Researcher: What surface does the binder cover on this target, a PSMD12/CSN4-like N-terminal domain-containing protein from Rhabditida? Here are the sequences.

Target: MDVDYESQVDEAIPKANAIAAKGDVAGALDSLANLEKLSRLGSDMKSNTRIVQHMVKLCFEGKKWDLLNDTILTLSKKRLIIKMAIAKMVRDACEMVEKMPNEELKMKLVDTLRTVTAGKVSAVARFFFLLYT

Starting minibinder: PSIEEQLIELAEGAAQAIRDAGLSLTPEQQRAYDEGIRELHEPGAFTEAELEEFLAIAILAYRHTLRRIEAMRRAQ

This is the structural model for those sequences.
């Protein structure tokens, strides 16, 4: 009964990495988009979480800051969101805040995270996000 | 202690550390704090998985707060 996309994700991640290594982070995200959708709609929490975390990681490692913020926002608005995937994405992005190269980029990511968490995460988690400001 | 209790303790500890440093929570921070404490007392409000991720965020934010306060003390 359970839908399982793990083997497809295992194959897709190296292909996305190769695309990103050529400097095409947006194309790498596009290569993962269908599996993100299938795993989310199929309620494959483990596979969807892996894909979501990897998409955000590719943006950060590629230093595509606008795409990073856009990807976080877009993934948080998808239909049938898997809450675990969003929570792990937010946790990963909080760690990225401390690693941003300047204050402008740090504050932009914090602002994105505030937007994402405003109605989807505990108010106590929002309190902790506000401590970064 | 439960994950909820740990989250409450971290939130209370951060607020106290700010107050001990001679500062106060912003109005936005105070509202989130009050609402968050109330939510954590509601049975079944969150899954264990959600609470684990909130705890990871809370630990990172708590450490950040202590580092910021210590940096302010050293600048004096």
């Amino acid at each position: 009964m359970d839908v399982d996309y793990e083997s497809q994700v295992d194959e897709a991640i190296p292909k996305a990495n190769a695309i990103a290594a050529k400097g095409d982070v947006a194309g790498a995200l596009d290569s993962l988009a269908n599996l993100e959708k299938l795993s989310r709609l199929g309620s494959d929490m483990k596979s969807n979480t892996r894909i979501v975390q990897h998409m955000v990681k590719l943006c950060f490692e590629g230093k595509k800051w606008d795409l990073l913020n856009d990807t976080i926002l877009t993934l948080s608005k998808k239909r049938l969101i898997i809450k675990m995937a969003i929570a792990k994405m937010v946790r990963d992005a909080c760690e990225m805040v401390e690693k941003m190269p300047n204050e402008e980029l740090k504050m932009k990511l914090v602002d994105t995270l505030r937007t994402v968490t405003a109605g989807k995460v505990s108010a106590v988690a929002r309190f902790f996000f506000l401590l970064y400001t | 202690p439960s994950i909820e209790e740990q989250l409450i303790e971290l939130a209370e500890g951060a607020a106290q550390a700010i107050r001990d440093a001679g500062l106060s929570l912003t109005p936005e921070q105070q509202r989130a704090y009050d609402e968050g404490i109330r939510e954590l007392h509601e049975p079944g409000a969150f899954t264990e998985a959600e609470l684990e991720e909130f705890l990871a965020i809370a630990i990172l934010a708590y450490r950040h707060t202590l580092r910021r306060i210590e940096a302010m003390r050293r600048a004096q």

Modeller: It covers a mostly helical surface toward the target's C-terminus. The binder's three helices surround a hydrophobic stretch that includes the target's V124, F127 and F128, and the third also runs past the target's A87, R91 and E98. The binder has 76 residues, so higher numbers always belong to the target. All structures and binding effects here are computed predictions, not measurements.

Researcher: Let's compare each mutant with the template, meaning the best design so far. What does the swap E12Q in helix 1 do?

Modeller: It is predicted to leave binding about the same. Neither glutamate nor glutamine makes a lasting contact with the target here, so removing the charge probably costs little. The starting design remains the template.

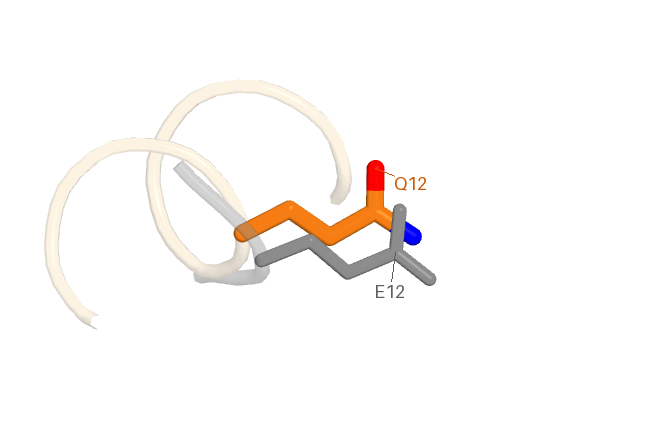
E12Q, with no target residue near enough to draw; close-ups show old side chains in gray, new ones in orange and target residues in blue. Each close-up shows one of several predicted models, with close polar atoms joined by dashes; the description keeps to bonds found in a majority of the models.

Researcher: What about L7I in helix 1 with A45K in the loop before helix 3?

Modeller: The pair is predicted to strengthen binding greatly and becomes the template. L7 only grazes the target's F128, whereas I7 rests against the ring, although the binder's L10 loses its hold there. Position 45 has no stable contact in either form, but the binder's E39 gains a hydrogen bond to the target's V124 backbone. Isoleucine's branching may suit F128 better, though neither swap can be credited alone.

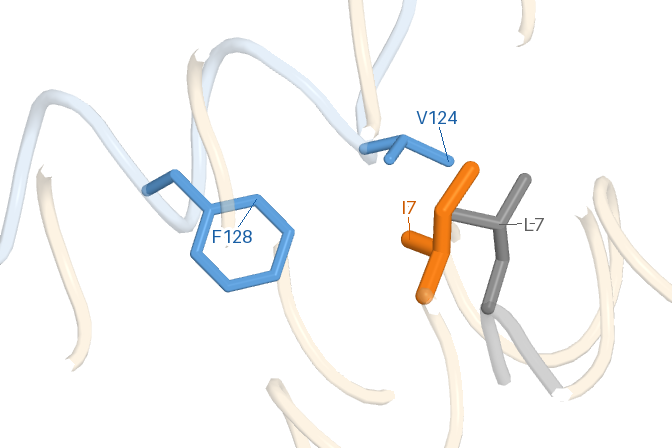
L7I beside the target's V124 and F128.

Researcher: And I57T, in helix 3?

Modeller: Predicted binding weakens sharply. I57 reaches the target's F129, while threonine loses that contact and merely brushes R91 and F128. A shorter, more polar side chain probably leaves this hydrophobic spot underfilled. We keep isoleucine.

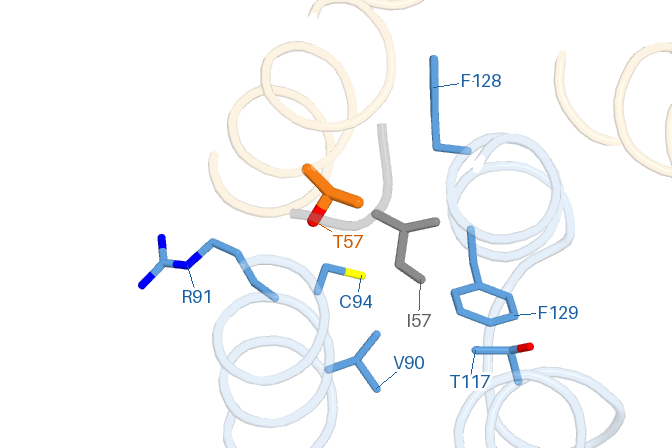
I57T among the target's V90, R91, C94, T117, F128 and F129.

Researcher: How does A56S, next door, fare?

Modeller: It is predicted to strengthen binding, so it joins the template. Alanine lies against the target's R91 and C94, and serine keeps only R91. A small polar group may be comfortable beside arginine, but no new hydrogen bond appears, and the contacts don't explain the gain.

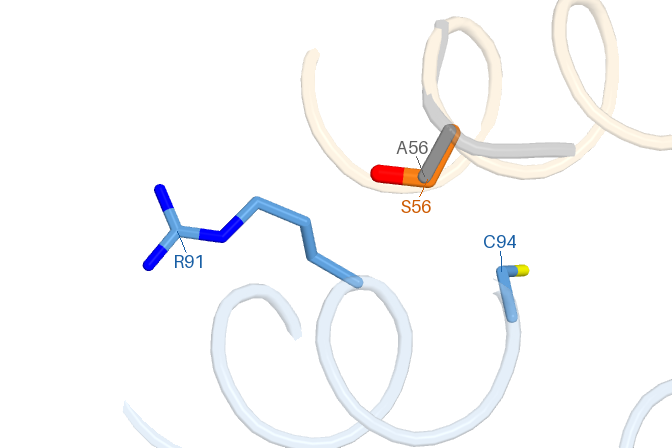
A56S beside the target's R91 and C94.

Researcher: What happens with E39D and L40M in helix 2?

Modeller: Together they are predicted to make little difference to binding. The shorter aspartate gives up E39's hydrogen bond to the target's A123 backbone and its contact with S122. Methionine stays hydrophobic but meets the target's V124 more lightly than leucine does. This looser fit seems tolerated, though neither swap is kept.

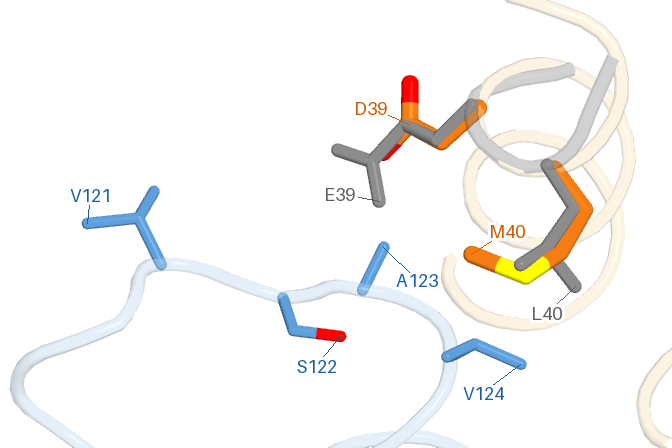
E39D and L40M near the target's S122, A123 and V124.

Researcher: Suppose we combine G36A in helix 2 with A61E in helix 3.

Modeller: That mutant is predicted to weaken binding. Alanine makes fuller contact than glycine with the target's A123 and V124, and E61 adds a salt bridge to R91 while still touching F128. However, the binder shifts, and its A11 and L25 come away from the target's F128 and F127. The added bulk may buy local contacts at the expense of the overall fit, so the template stands.

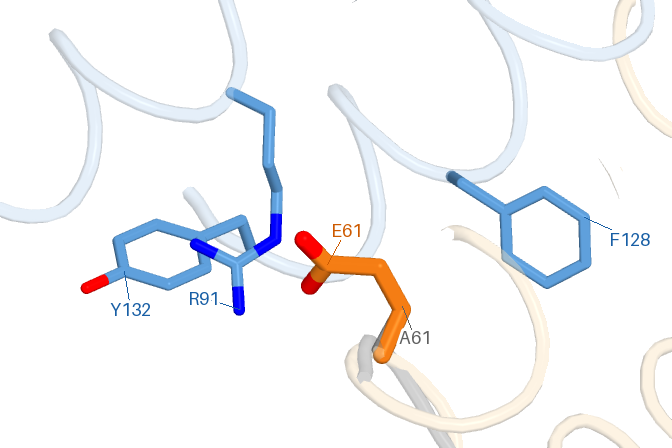
A61E with the target's R91, F128 and Y132, the old binder overlaid on the new pose.

Researcher: And A61G with H64K, both in helix 3?

Modeller: They are predicted to weaken binding considerably and are dropped. Glycine lacks the methyl group that A61 sets against the target's F128, and it tends to destabilize helices. K64 preserves histidine's contact with the target's Y132 and pairs with E98, but also brings its positive charge close to K106. Either swap could be responsible.

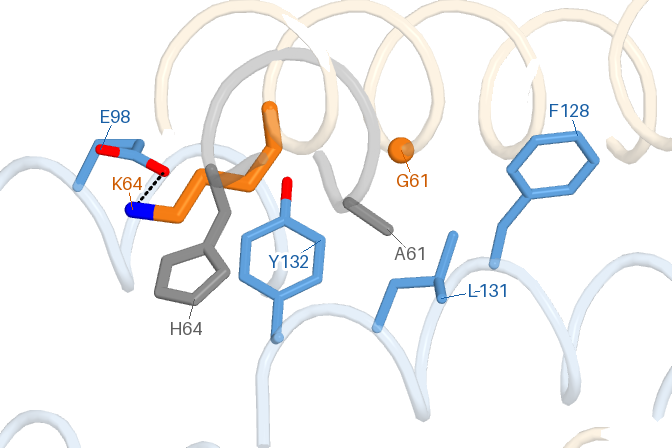
H64K and A61G near the target's E98, F128, L131 and Y132.

Researcher: What do F54L and R68K do, in the same helix?

Modeller: Binding is predicted to weaken greatly, so both are left out. F54 spans the target's K120, S122 and A125, while leucine touches V124 and A125 instead. K68 retains arginine's hydrogen bonds to the backbone of the target's L131 and T133. That makes the loss of the broad ring the likelier cause, although it isn't tested alone.

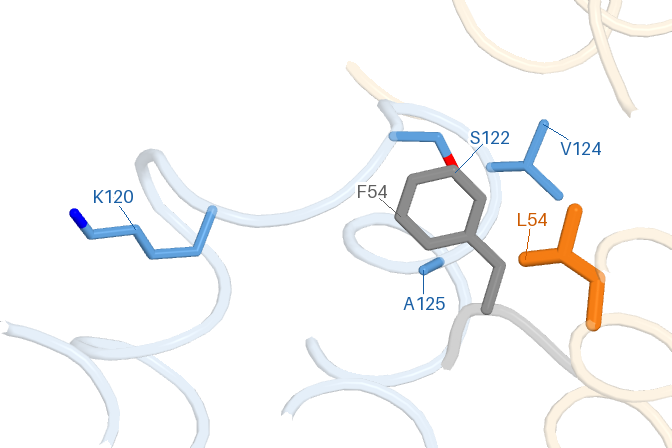
F54L beside the target's K120, S122, V124 and A125.

Researcher: How about E35M in helix 2 with E50D in helix 3?

Modeller: This combination is predicted to weaken binding substantially. Uncharged methionine cannot keep E35's salt bridge to the target's R126 and only skims A123. Aspartate loses E50's contact with the target's K120. Charge may matter at one position and reach at the other, so both glutamates stay.

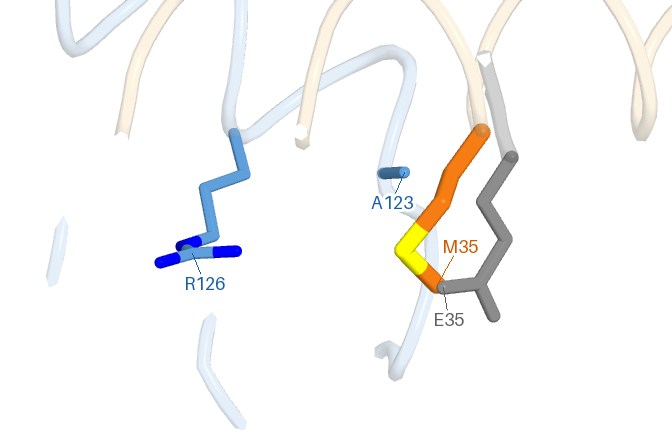
E35M near the target's A123 and R126.

Researcher: What does L40R do, back in helix 2?

Modeller: It is predicted to weaken binding severely, and no reliable bound arrangement emerges, so arginine's contacts are unknown. L40 lies against the target's V124. Since the mutant containing methionine here holds up, this spot plausibly accepts another hydrophobic chain but not a large charged one. Leucine remains.

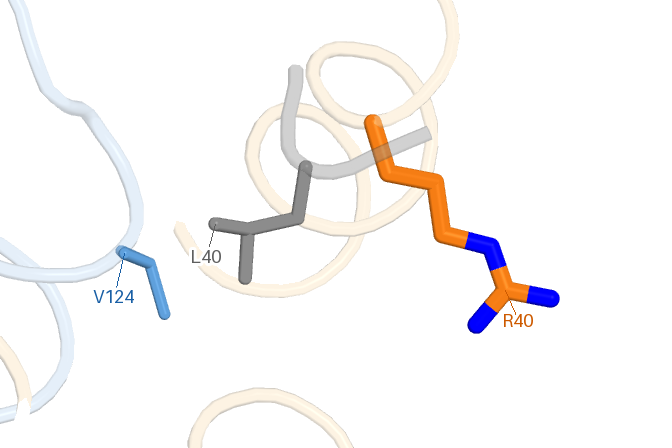
L40R by the target's V124, with the mutant overlaid on the earlier design's pose.

Researcher: And E28D in helix 2 with E53D in helix 3?

Modeller: The pair is predicted to weaken binding by a wide margin and is discarded. D28 scarcely reaches the target's L130, which E28 leans on. D53 keeps the target's V90 and meets T117, but loses E53's contact with A87 and its salt bridge to K120. Both charges are preserved, so the shorter chains may simply cover too little hydrophobic surface.

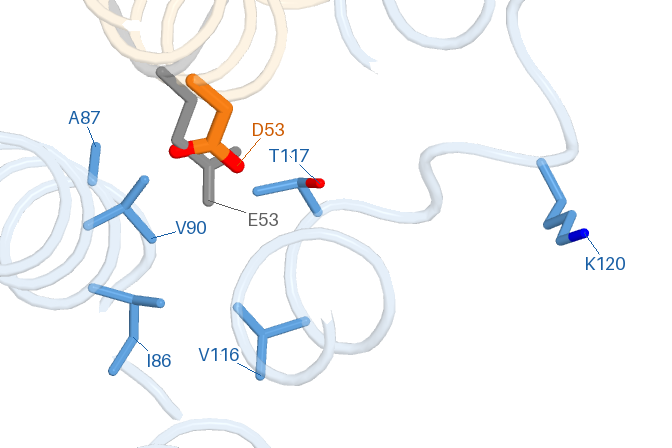
E53D among the target's A87, V90, T117 and K120.

Researcher: What about A14E in helix 1 with L25G in the following loop?

Modeller: A large weakening of binding is predicted, and the binder can't be placed with confidence. In the template, A14 sits lightly by the target's L131 and L25 rests on F127. Putting a charge beside a leucine could hurt, as could stripping a side chain from an aromatic ring, but these remain guesses. Neither swap is retained.

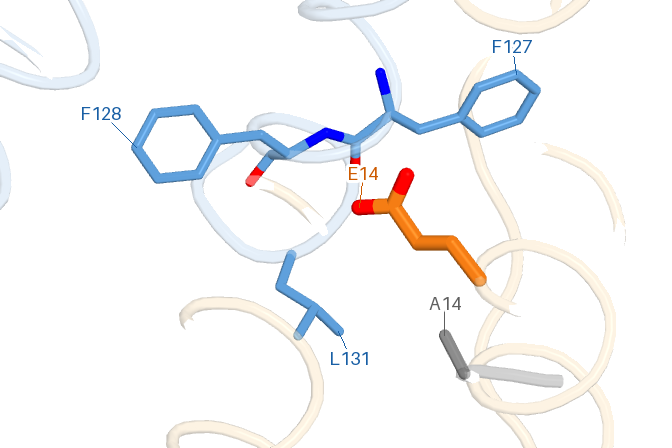
A14E near the target's F127, F128 and L131.

Researcher: How does S56N in helix 3 compare?

Modeller: It is predicted to weaken binding markedly, so serine stays. Asparagine still touches the target's R91, but the binder's I57 loses the target's T117, and its R63 loses a salt bridge to E98. With serine ahead of both alanine and asparagine, polarity alone can't be the answer, and small size probably matters too.

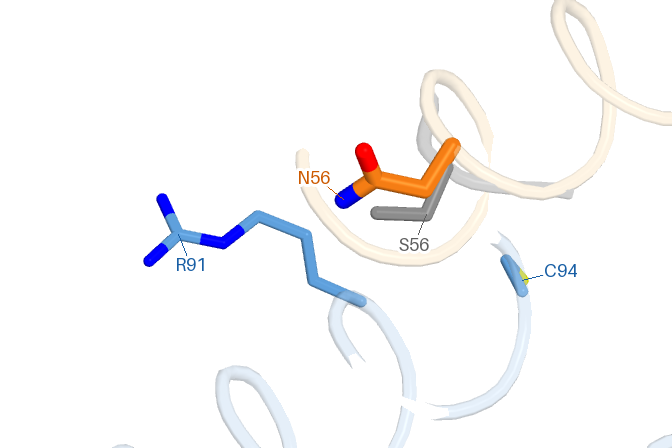
S56N beside the target's R91 and C94.

Researcher: And L25V on its own, in the loop after helix 1?

Modeller: Valine is predicted to weaken binding greatly. L25 reaches the target's F127, whereas V25 holds no lasting contact. Being hydrophobic is apparently not enough without leucine's length, which also fits the result for the glycine-containing mutant. We keep L25.

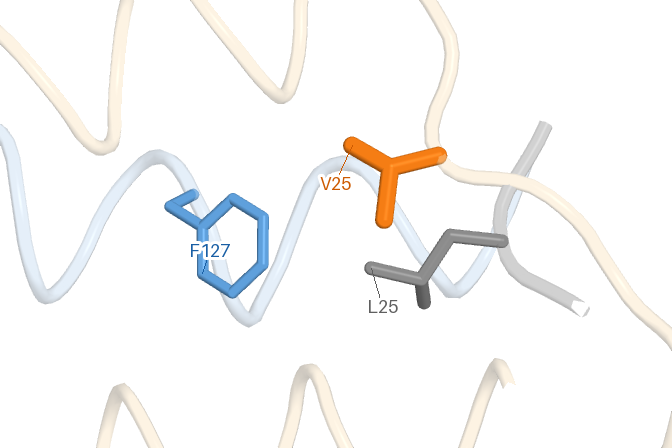
L25V near the target's F127.

Researcher: What does E52K do in helix 3?

Modeller: Predicted binding weakens steeply. E52 lies along the target's A87 and K88, forming a salt bridge with the latter, and lysine keeps neither contact. The binder's nearby E48 and A49 also lose the target's M84. A positive charge facing K88 probably loosens this end of the helix, so the template is unchanged.

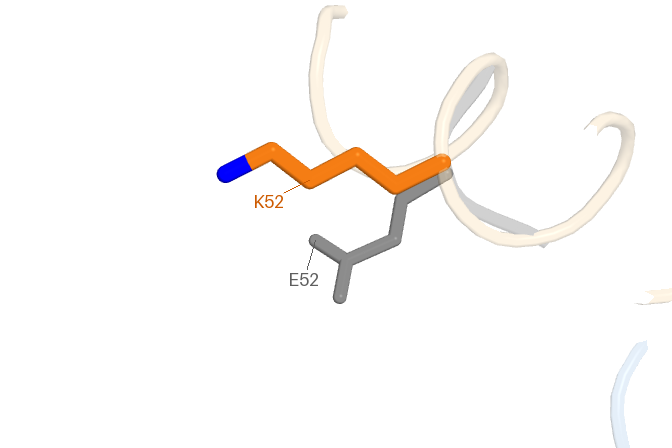
E52K, with the old binder overlaid on the new pose and no target residue near enough to draw.

Researcher: And its neighbour, with E53I?

Modeller: This swap is predicted to strengthen binding and is carried into the template. Isoleucine gives up the salt bridge to the target's K120 but keeps A87 and V90. Meanwhile the binder's F46 gains contact with K120 and V124, and its I57 with F128. Alanine and valine offer a nonpolar surface that probably suits isoleucine better than an acid, consistent with the aspartate-containing mutant.

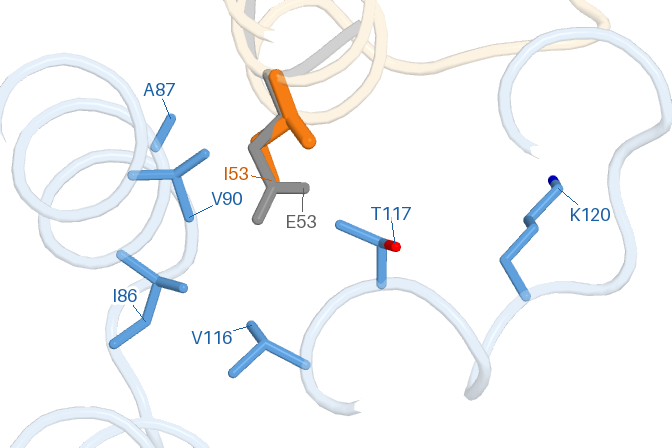
E53I among the target's A87, V90, T117 and K120.

Researcher: What happens with Y33F in helix 2 and E48D in helix 3?

Modeller: Binding is predicted to stay much as it is. Phenylalanine meets the target's F127 just as tyrosine does, suggesting that the hydroxyl is dispensable. Aspartate touches the target's M84 more faintly than glutamate, with no evident overall cost. Neither swap is adopted.

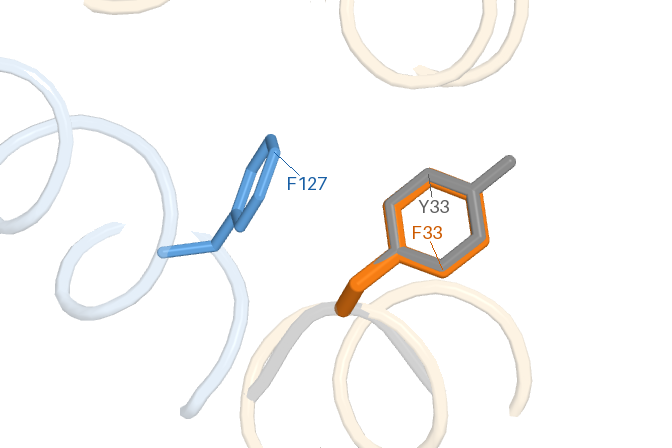
Y33F beside the target's F127.

Researcher: How about L10F in helix 1?

Modeller: No appreciable change in binding is predicted. Leucine and phenylalanine both just brush the target's F128, so the larger ring seems to find no extra surface to cover. The template keeps leucine.

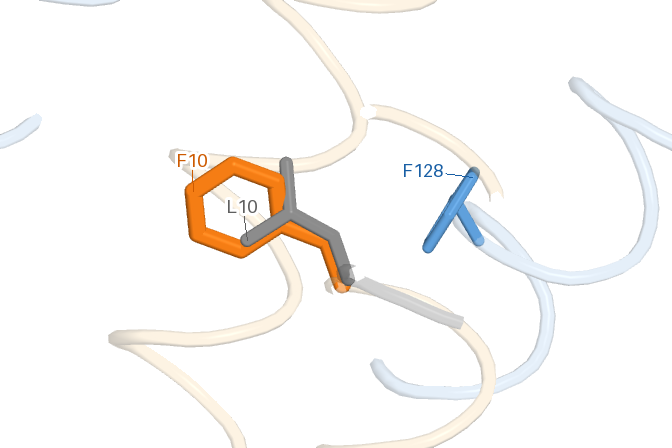
L10F near the target's F128.

Researcher: And I57M in helix 3?

Modeller: Methionine is predicted to weaken binding strongly and is not kept. I57 now nestles against the target's T117, F128 and F129, and methionine trades F129 for A125. The binder's F46 and E50 also lose their hold on the target's K120. Threonine misses F129 too, which suggests that this site needs isoleucine's shape as well as its hydrophobicity.

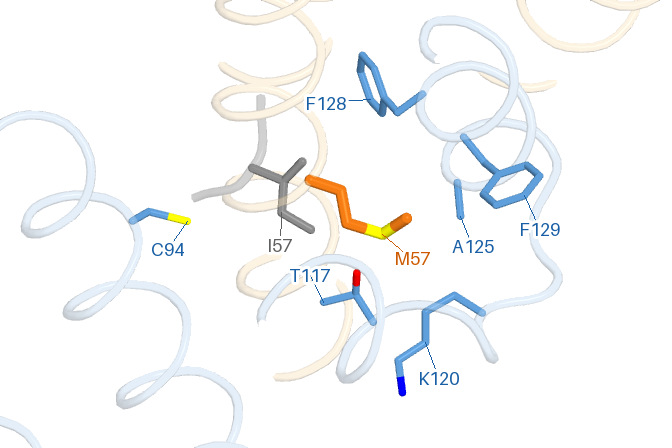
I57M among the target's T117, K120, A125, F128 and F129.

Researcher: Which design comes out best overall?

Modeller: The one carrying L7I, A45K, E53I and A56S. It is predicted to bind far more strongly than the starting design, and its interface is modelled with confidence.

Final minibinder: PSIEEQIIELAEGAAQAIRDAGLSLTPEQQRAYDEGIRELHEPGKFTEAELEIFLSIAILAYRHTLRRIEAMRRAQ

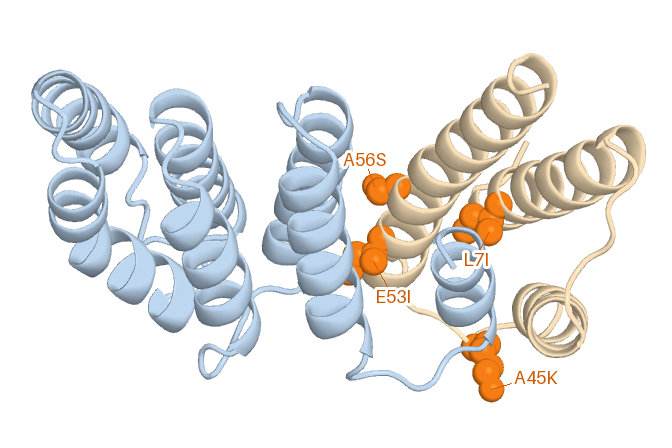
The final complex, with the target pale blue, the binder pale orange and side chains that differ from the start as orange spheres.

Researcher: So what does this target want from a binder?

Modeller: The predictions favor well-fitted hydrophobic side chains at the centre: the binder's L25 against the target's F127, I57 against F128 and F129, I53 over A87 and V90, and a nonpolar residue at 40 facing V124. Beside the target's R91, they favor a small serine at 56. Paired swaps give less certain support for I7 and A61 against F128, F54 over S122 and A125, and either tyrosine or phenylalanine at 33 against F127.

Around that centre, they favor glutamate at 52 near the target's K88 and, more tentatively, at 35 and 50 opposite R126 and K120. The binder's E39 and R68 supply hydrogen bonds to the target's backbone, though the pairing at 39 seems negotiable.

The predictions argue against shortening 25, reshaping 57, enlarging 56, or putting a positive charge at 40 or 52. They also caution against chasing salt bridges: the mutants that add them at 61 and 64 are predicted to bind more weakly, while giving one up for a nonpolar contact at 53 is predicted to strengthen binding.